# Reading mutations in a nanobody designed against thioredoxin

The starting design is a 116-residue nanobody with no reliably predicted way of sitting on its target, a bacterial thioredoxin. Every structure and every change in binding described here is computed, not measured.

Target: MAVLNLTKDNFQSEVMEADVPVIVDFWAAWCGPCKMLSPILEEIAKEANGSIKVGKVNIDDEMELAAQYSIMAVPAVMVVKHGEIAAAAVGFRPKEEILKLLEKPEKQ

Starting binder: EVQLVESGGGLVQPGRSLTLSCAASGFTVSTYGMGWYRQAPGKQRELVAAIRSDRTIYADSVKGRFTISRDNAKNSIYLQMNSLRPEDTALYYCAAARDGGTEEYWGQGTQVTVSS

Modelled complex:
């Protein structure tokens, strides 16, 4: 499944209302570590084959959306399960650490 | 070490104004994304205002009443709060994060209480 471009207009339907876990990547074009994370997320999306959704939010275009979720810097990864934030991490993370975030239980 | 120290909170009557300050040490405020968040008892912490690369954002509930600003000479950000309402009562936090870093910094909070 392809990595989605998330905006304020589609975030609710693509992320908060999704039937599967969603990884949300907050990034910016000038951000070197974000560029290193991008291929890792593409690999996860490909391997998941629809069992996990992956989307990206450009925080310079969607600053209000990012601030709503307390994302003040990039890169940042947020995992949403059943409309609830299950995990978040600031800074670059290798694939294994991102997959461990998926294992976190959703907020009760 | 990085520190954020909020000040300026207090008890005020509805319709009055208050200015919050957040003094930063250990980093330069202009190189960080920064913001003001608030939390009322029993509620989730929510955005009030944020500043990043000279762009500002406000929660809908405070637009036109609150203004965030940055003073690089004093290494501080401010929140000017006008036309205060009882629903603005909350603990107000200053927050900062650096792009490419792995840490978020939060101040201890300063209480704002709006009541007659």
């Amino acid at each position: 499944m392809a990595v989605l471009n998330l905006t304020k207009d589609n975030f609710q339907s693509e992320v908060m209302e999704a039937d599967v876990p969603v990884i949300v990547d907050f990034w910016a074009a000038w951000c070197g570590p974000c560029k290193m994370l991008s291929p890792i997320l593409e690999e996860i999306a490909k391997e998941a084959n629809g069992s996990i959704k992956v989307g990206k939010v450009n925080i310079d275009d969607e600053m209000e959306l990012a601030a709503q979720y307390s994302i003040m810097a990039v890169p940042a990864v947020m995992v949403v399960k059943h409309g609830e934030i299950a995990a978040a991490a600031v800074g670059f993370r290798p694939k294994e650490e991102i997959l461990k975030l998926l294992e976190k239980p959703e907020k009760q | 070490e990085v520190q954020l120290v909020e000040s300026g909170g207090g008890l005020v009557q509805p319709g009055r104004s208050l200015t919050l300050s957040c003094a930063a040490s250990g980093f330069t405020v202009s190189t960080y994304g920064m913001g003001w968040y608030r939390q009322a008892p029993g509620k989730q912490r929510e955005l009030v205002a944020a500043i990043r690369s000279d762009r500002t954002i406000y929660a809908d509930s405070v637009k036109g009443r609150f203004t965030i600003s940055r003073d690089n000479a004093k290494n501080s950000i401010y929140l000017q709060m006008n036309s205060l309402r009882p629903e603005d009562t909350a603990l107000y936090y200053c927050a900062a994060a650096r792009d490419g870093g792995t840490e978020e910094y939060w101040g201890q909070g300063t209480q704002v209480t709006v009541s007659s």

Numbering runs sequentially along each chain and follows no antibody scheme. All mutations are in the binder, and each mutant is built on the running best, initially the starting design.

## p.Ile51Glu

Q: Should p.Ile51Glu be considered a downgrade from the running best?

A: Yes, a predicted downgrade. A hydrophobic CDR2 side chain becomes acidic, but neither design has a dependable pose, so contacts cannot explain the result.

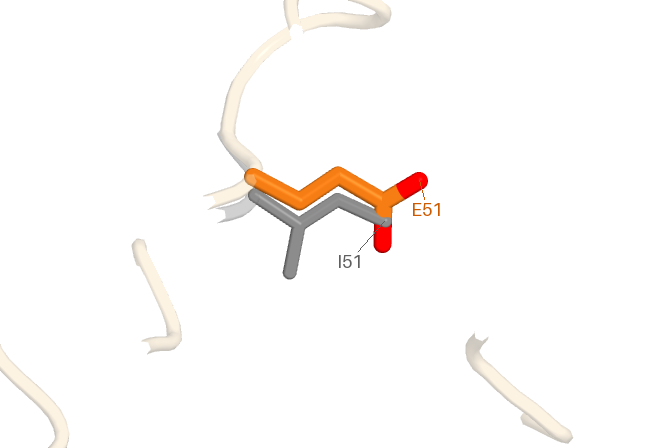
Close-up of p.Ile51Glu, old binder laid onto the new pose, with the old side chain gray and the new orange; target residues, blue elsewhere, are too distant to draw. Here and below, any dashes link polar atoms that lie close in one sampled model; a bond that most other predictions lack is treated as absent in the text.

## p.Arg52Asn/p.Arg55Phe/p.Asp99Glu

Q: Does p.Arg52Asn/p.Arg55Phe/p.Asp99Glu make the binder stick better?

A: No, predicted binding worsens. CDR2 loses two positive charges and a CDR3 acid grows longer, while the placement remains uncertain.

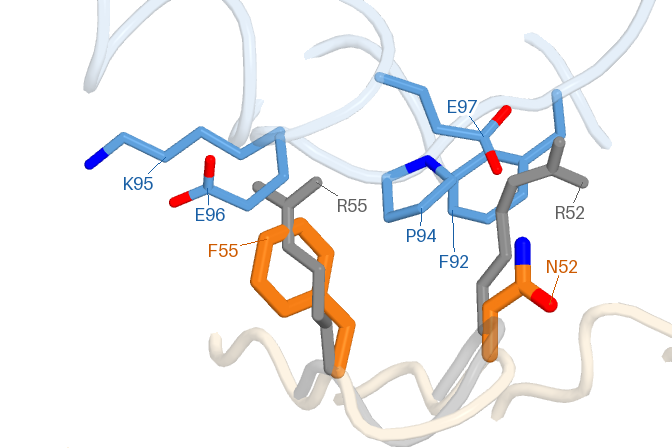
Mutations p.Arg52Asn/p.Arg55Phe, old binder overlaid on the new pose, with target Phe92, Lys95 and Glu96.

## p.Gly33Leu/p.Arg52Tyr/p.Glu104Ile

Q: Does p.Gly33Leu/p.Arg52Tyr/p.Glu104Ile hurt or help binding?

A: It is predicted to hurt. Each CDR gains a hydrophobic or aromatic side chain, yet no clear binding position emerges.

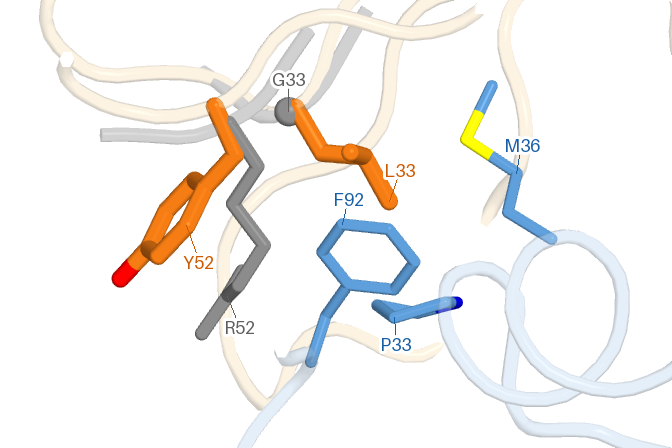
Mutations p.Gly33Leu/p.Arg52Tyr, old binder overlaid on the new pose, with target Pro33, Met36 and Phe92.

## p.Ala50Met/p.Ile57Arg/p.Asp99Val

Q: Is p.Ala50Met/p.Ile57Arg/p.Asp99Val an upgrade or a downgrade?

A: A computed downgrade. CDR2 gains bulk and a positive charge, and CDR3 loses an acid. There are no trustworthy contacts to interpret.

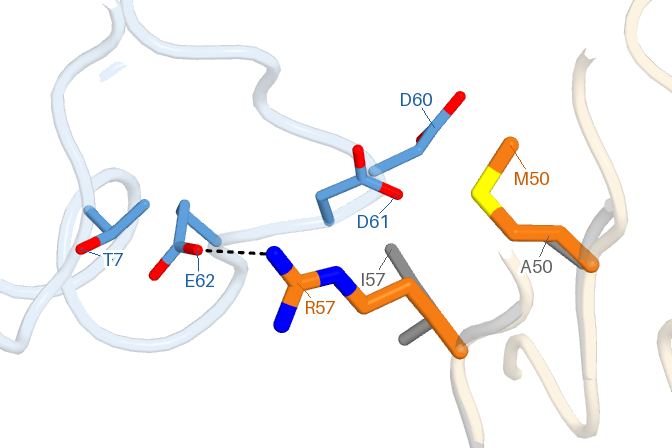
Mutations p.Ala50Met/p.Ile57Arg, old binder overlaid on the new pose, with target Asp60, Asp61 and Glu62.

## p.Asp99Val

Q: Does p.Asp99Val alone give better affinity than the running best has?

A: No, poorer predicted affinity. Replacing this CDR3 acid with a branched hydrophobic residue is unfavorable by itself, and the pose stays unresolved.

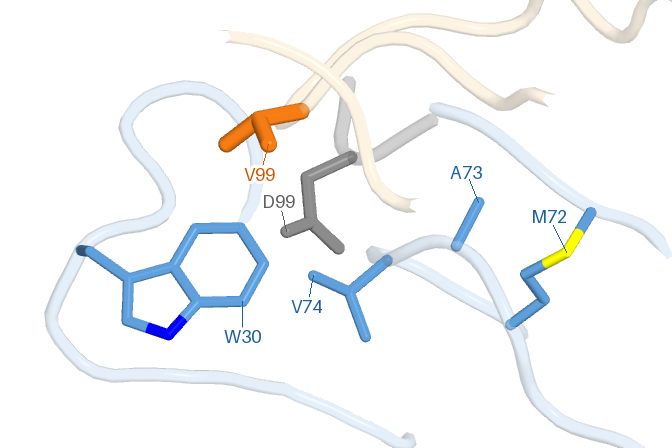
Mutation p.Asp99Val with target Trp30, Met72, Ala73 and Val74.

## p.Asp99Ser

Q: Is p.Asp99Ser a step down from the running best?

A: Yes, a predicted step down, again without a settled pose. Serine is small and polar, so polarity alone seems unable to replace aspartate.

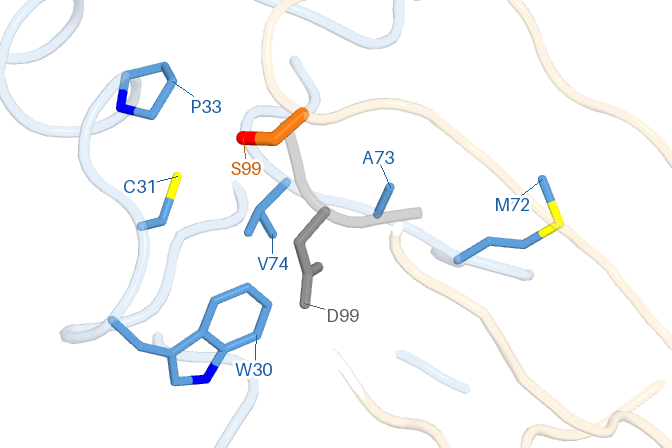
Mutation p.Asp99Ser with target Trp30, Cys31, Ala73 and Val74.

## p.Thr102Ile

Q: In your view, does p.Thr102Ile tighten the binder's hold?

A: No, the modelled hold weakens. This CDR3 position keeps its branching and loses its hydroxyl, but the placement is too uncertain to show why that matters.

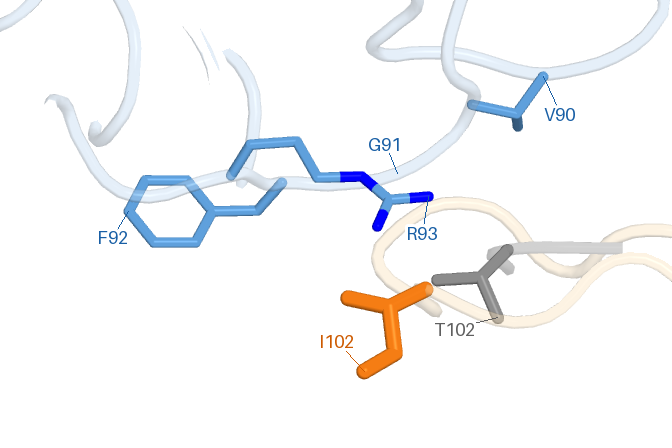
Mutation p.Thr102Ile with target Val90, Gly91, Phe92 and Arg93.

## p.Asp99Phe

Q: Would you say p.Asp99Phe hurts or helps?

A: It hurts predicted binding. An aromatic ring leaves the nanobody unanchored too. With valine and serine also losing, aspartate's charge or shape probably matters.

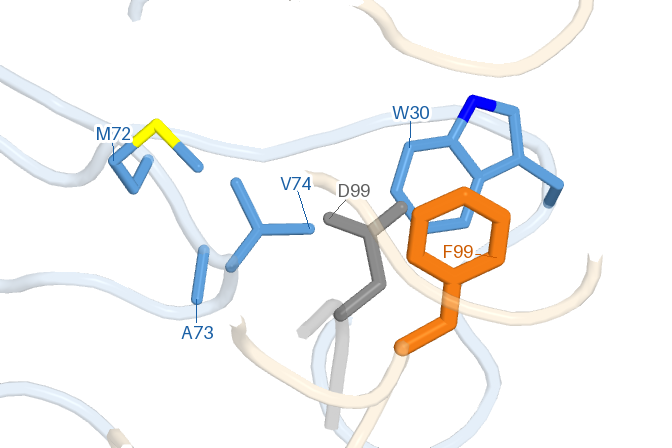
Mutation p.Asp99Phe with target Trp30, Met72, Ala73 and Val74.

## p.Arg52Ser

Q: For binding, is p.Arg52Ser an upgrade or a downgrade?

A: A predicted downgrade. Although no contacts can be assigned, this single mutation suggests that arginine's reach or charge is useful in CDR2.

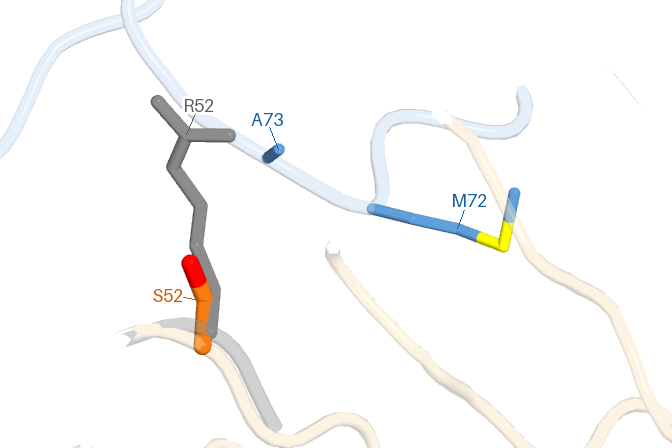
Mutation p.Arg52Ser, old binder overlaid on the new pose, with target Met72 and Ala73.

## p.Gly33Phe/p.Arg98Lys/p.Asp99Tyr

Q: Does p.Gly33Phe/p.Arg98Lys/p.Asp99Tyr raise affinity?

A: No, computed affinity falls. Two new rings in CDR1 and CDR3, plus an exchange of basic residues, yield no convincing pose. The starting design remains the running best.

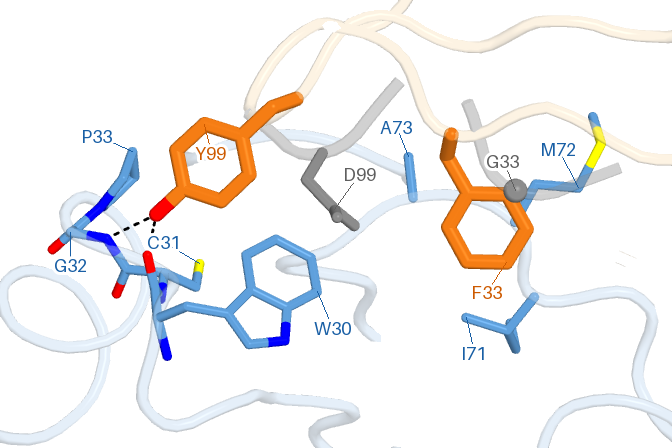
Mutations p.Gly33Phe/p.Asp99Tyr with target Trp30, Pro33, Ile71 and Met72.

## p.Gly33Asn

Q: Should p.Gly33Asn be considered a downgrade?

A: No, a predicted upgrade, and it becomes the running best. The nanobody now takes a defined position. Where glycine has no side chain, Asn33 in CDR1 hydrogen-bonds to the backbone of target Met72, in a loop.

Loops often leave backbone groups free to pair with an amide, so this bond plausibly helps fix the pose. The leucine and phenylalanine side chains tried here cannot make it, though both come with other mutations.

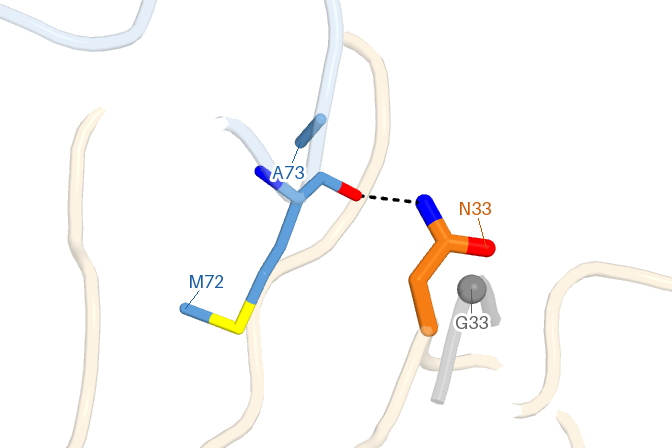
Mutation p.Gly33Asn with target Met72 and Ala73.

## p.Arg52Glu/p.Ala95Ile/p.Asp99Ser

Q: Does p.Arg52Glu/p.Ala95Ile/p.Asp99Ser make the binder stick better?

A: No, predicted binding is far worse, and the defined pose is lost. In the running best, binder Arg52 rests against target Met63 and hydrogen-bonds to the target Met72 backbone. Binder Ala95, in CDR3, also touches Met72. Binder Asp99 lies against target Trp30 and Ala73 and hydrogen-bonds to the target Val74 backbone. All three mutations thus disturb contacts with one target loop, and none can be blamed alone.

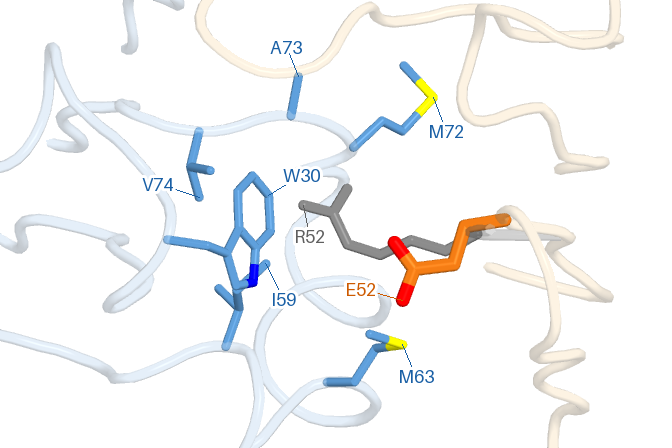
Mutation p.Arg52Glu, overlaid on the earlier pose, with target Ile59, Met63 and Met72.

## p.Arg55Gly/p.Ile57Asp/p.Ala95Tyr

Q: Does p.Arg55Gly/p.Ile57Asp/p.Ala95Tyr hurt or help?

A: It hurts predicted binding greatly, leaving no reliable placement. Beforehand, binder Arg55 and Ile57 in CDR2 cover Met63 on a target helix, and Ile57 also reaches target Ala67. Glycine and aspartate would remove much of that nonpolar cover, while tyrosine may crowd target Met72 where binder Ala95 fits. Any of these could contribute.

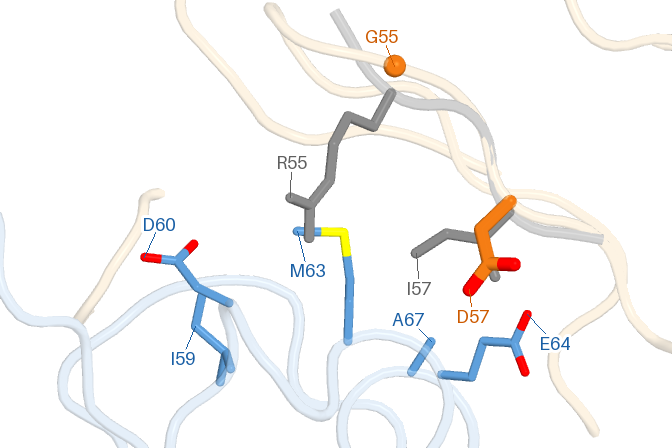
Mutations p.Arg55Gly/p.Ile57Asp, overlaid on the earlier pose, with target Asp60, Met63, Glu64 and Ala67.

## p.Ile57Leu

Q: Is p.Ile57Leu an upgrade or a downgrade?

A: Neither; the prediction is a sideways move. Leucine keeps isoleucine's contact with target Met63 and gives up the one with Ala67, which suggests that the latter matters little. The mutation is not carried forward.

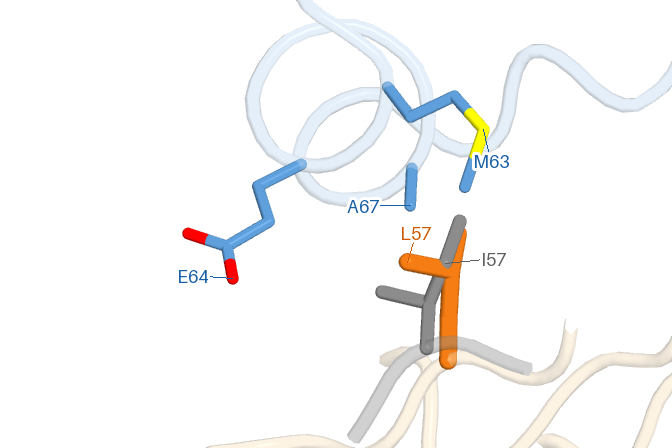
Mutation p.Ile57Leu with target Met63, Glu64 and Ala67.

## p.Gly101Ser

Q: Does p.Gly101Ser give better affinity than the running best has?

A: Yes, better predicted affinity, and it joins p.Gly33Asn in the running best. Local contacts do not explain the gain: Gly101 in CDR3 shares a backbone hydrogen bond with target Gly91, whereas serine only grazes target Val90 and Gly91.

Elsewhere, binder Arg52 gains a salt bridge to target Asp60, and binder Ala50 settles against target Met72. Binder Ala95 and Ala97 lose contact with that methionine, as does binder Asp99 with target Trp30. The benefit may come from a shift that engages CDR2 more closely.

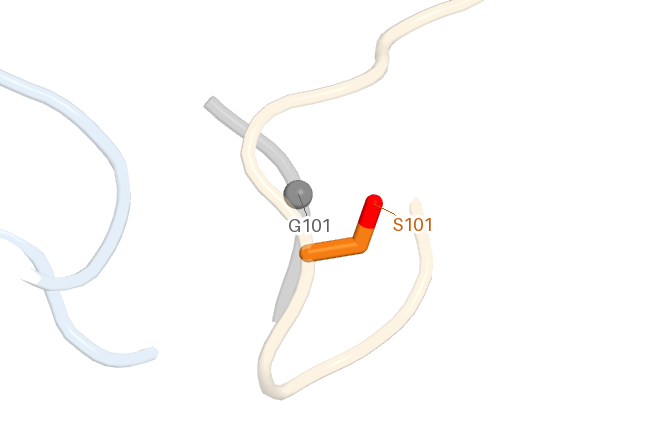
Mutation p.Gly101Ser, with no target residue near enough to draw.

## p.Thr56Ala/p.Ile57Ala/p.Glu104Ile

Q: Should p.Thr56Ala/p.Ile57Ala/p.Glu104Ile count as a downgrade?

A: No, a computed upgrade, and all three mutations are carried forward. Before and after, binder position 56 only brushes target Met63, and position 104 only brushes target Val90. Binder Ala57 still meets the target helix at Met63, but trades Ala67 for Glu64.

The binder's framework Asp60 now leans on target Gln68 and makes a backbone hydrogen bond to it, while binder Arg52 loses its bond to the target Met72 backbone. Smaller CDR2 side chains may let the framework approach the helix, and shedding an acid may suit this acidic target. The contributions cannot be separated.

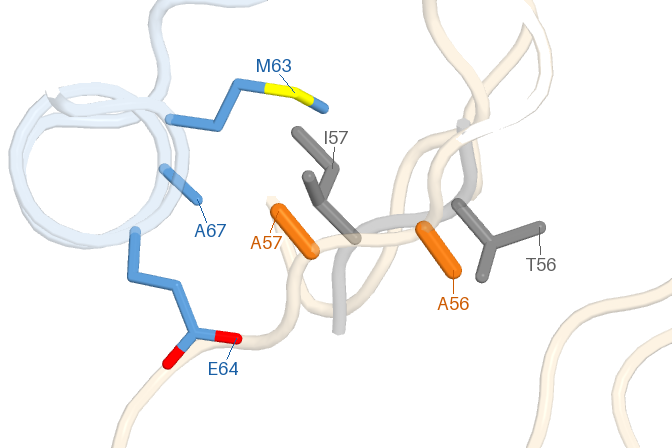
Mutations p.Thr56Ala/p.Ile57Ala with target Met63, Glu64 and Ala67.

## p.Ala57Arg/p.Tyr58His/p.Gly100Val

Q: Does p.Ala57Arg/p.Tyr58His/p.Gly100Val strengthen the binder's grip?

A: No, modelled binding is far worse and the pose becomes uncertain. Arginine may be too bulky where binder Ala57 meets target Met63 and Glu64. Valine could distort CDR3 where Gly100 hydrogen-bonds, backbone to backbone, with target Val74. Binder Tyr58 only skims target Glu64 and Ala67, but its replacement may contribute too.

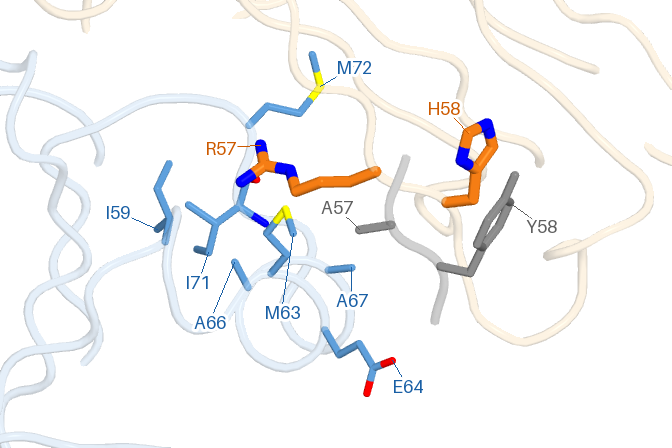
Mutations p.Ala57Arg/p.Tyr58His with target Met63, Glu64 and Ala67.

## p.Arg52Trp

Q: Would you say p.Arg52Trp hurts or helps?

A: It is predicted to hurt severely. Tryptophan keeps arginine's contacts with target Ile59 and Met63 and adds Ala66, Ile71, Met72 and Ala73, but forfeits the salt bridge to target Asp60. Binder Ala95 replaces Ala50 against target Met72, binder Ala57 leaves target Glu64, and the framework hydrogen bond to target Gln68 disappears. The ring's wider contact apparently cannot repay the lost charge pairing and the disturbance around it.

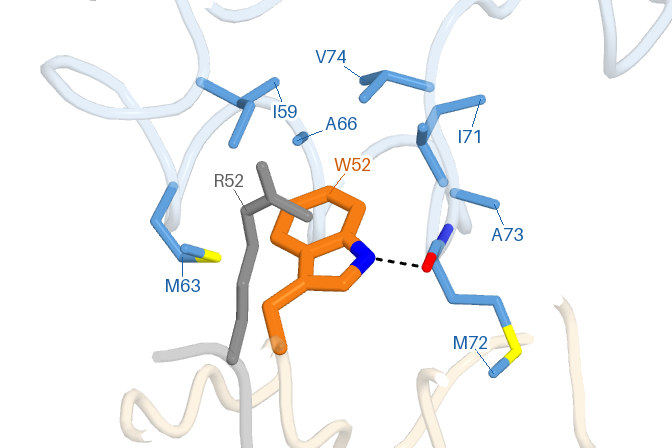
Mutation p.Arg52Trp with target Ile59, Met63, Ile71 and Met72.

## p.Ser53Arg

Q: Is p.Ser53Arg an upgrade or a downgrade?

A: Neither; predicted binding is about equal, and the running best stands. Ser53 in CDR2 hardly reaches target Asp60, whereas arginine forms a salt bridge with it. However, the binder's own Asp60 loses both its hydrogen bond and its packing with target Gln68, so gain and loss may cancel.

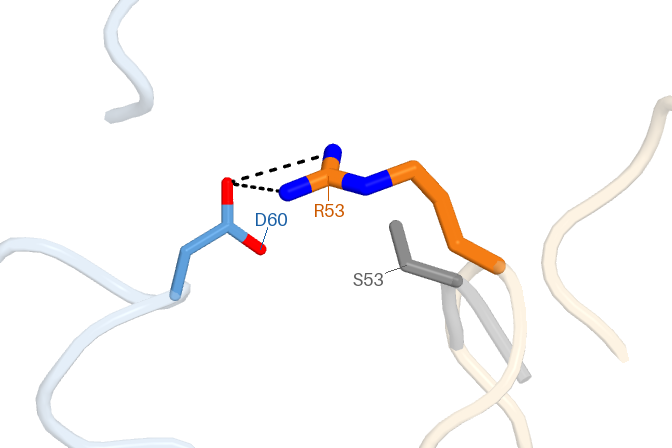
Mutation p.Ser53Arg with target Asp60.

## What this target wants from a binder

The overall best design carries p.Gly33Asn/p.Thr56Ala/p.Ile57Ala/p.Gly101Ser/p.Glu104Ile. It is predicted to bind far better than the start, with moderate confidence in its modelled interface.

Final binder: EVQLVESGGGLVQPGRSLTLSCAASGFTVSTYNMGWYRQAPGKQRELVAAIRSDRAAYADSVKGRFTISRDNAKNSIYLQMNSLRPEDTALYYCAAARDGSTEIYWGQGTQVTVSS

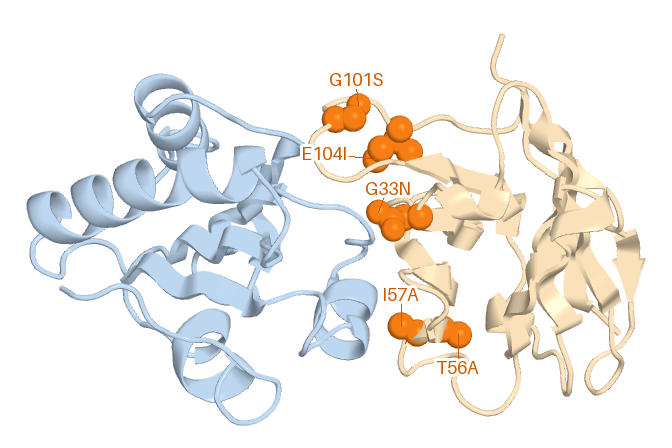
The final complex, with the target pale blue, the binder pale orange and side chains that differ from the start as orange spheres.

The predictions favor hydrogen-bond partners for the backbone of the target loop from Ser70 to Val74. Binder Asn33 pairs with Met72, binder Tyr37 and Leu47 with Ser70, and binder Asp99 and Gly100 with Val74. Binder Tyr37, Leu47 and Ala50 also give the target methionine nonpolar cover, although the framework positions are untested by mutation. Nearby, the predictions favor serine at binder position 101 and threonine at 102, which rests on target Gly91.

Around target Met63, they favor long basic side chains that can both pack and reach polar groups. Binder Arg52 and Arg55 lie against that methionine and engage target Asp60, while binder Lys63 forms a salt bridge with target Glu64. A modest nonpolar residue suits binder position 57, and binder Asp60 extends the interface to target Gln68.

The predictions argue against replacing binder Arg52 or Asp99, putting glutamate at 51, or putting isoleucine at 102. Less certainly, because these mutations come only in combinations, they also disfavor charge at binder position 57 and bulk at 95 or 100.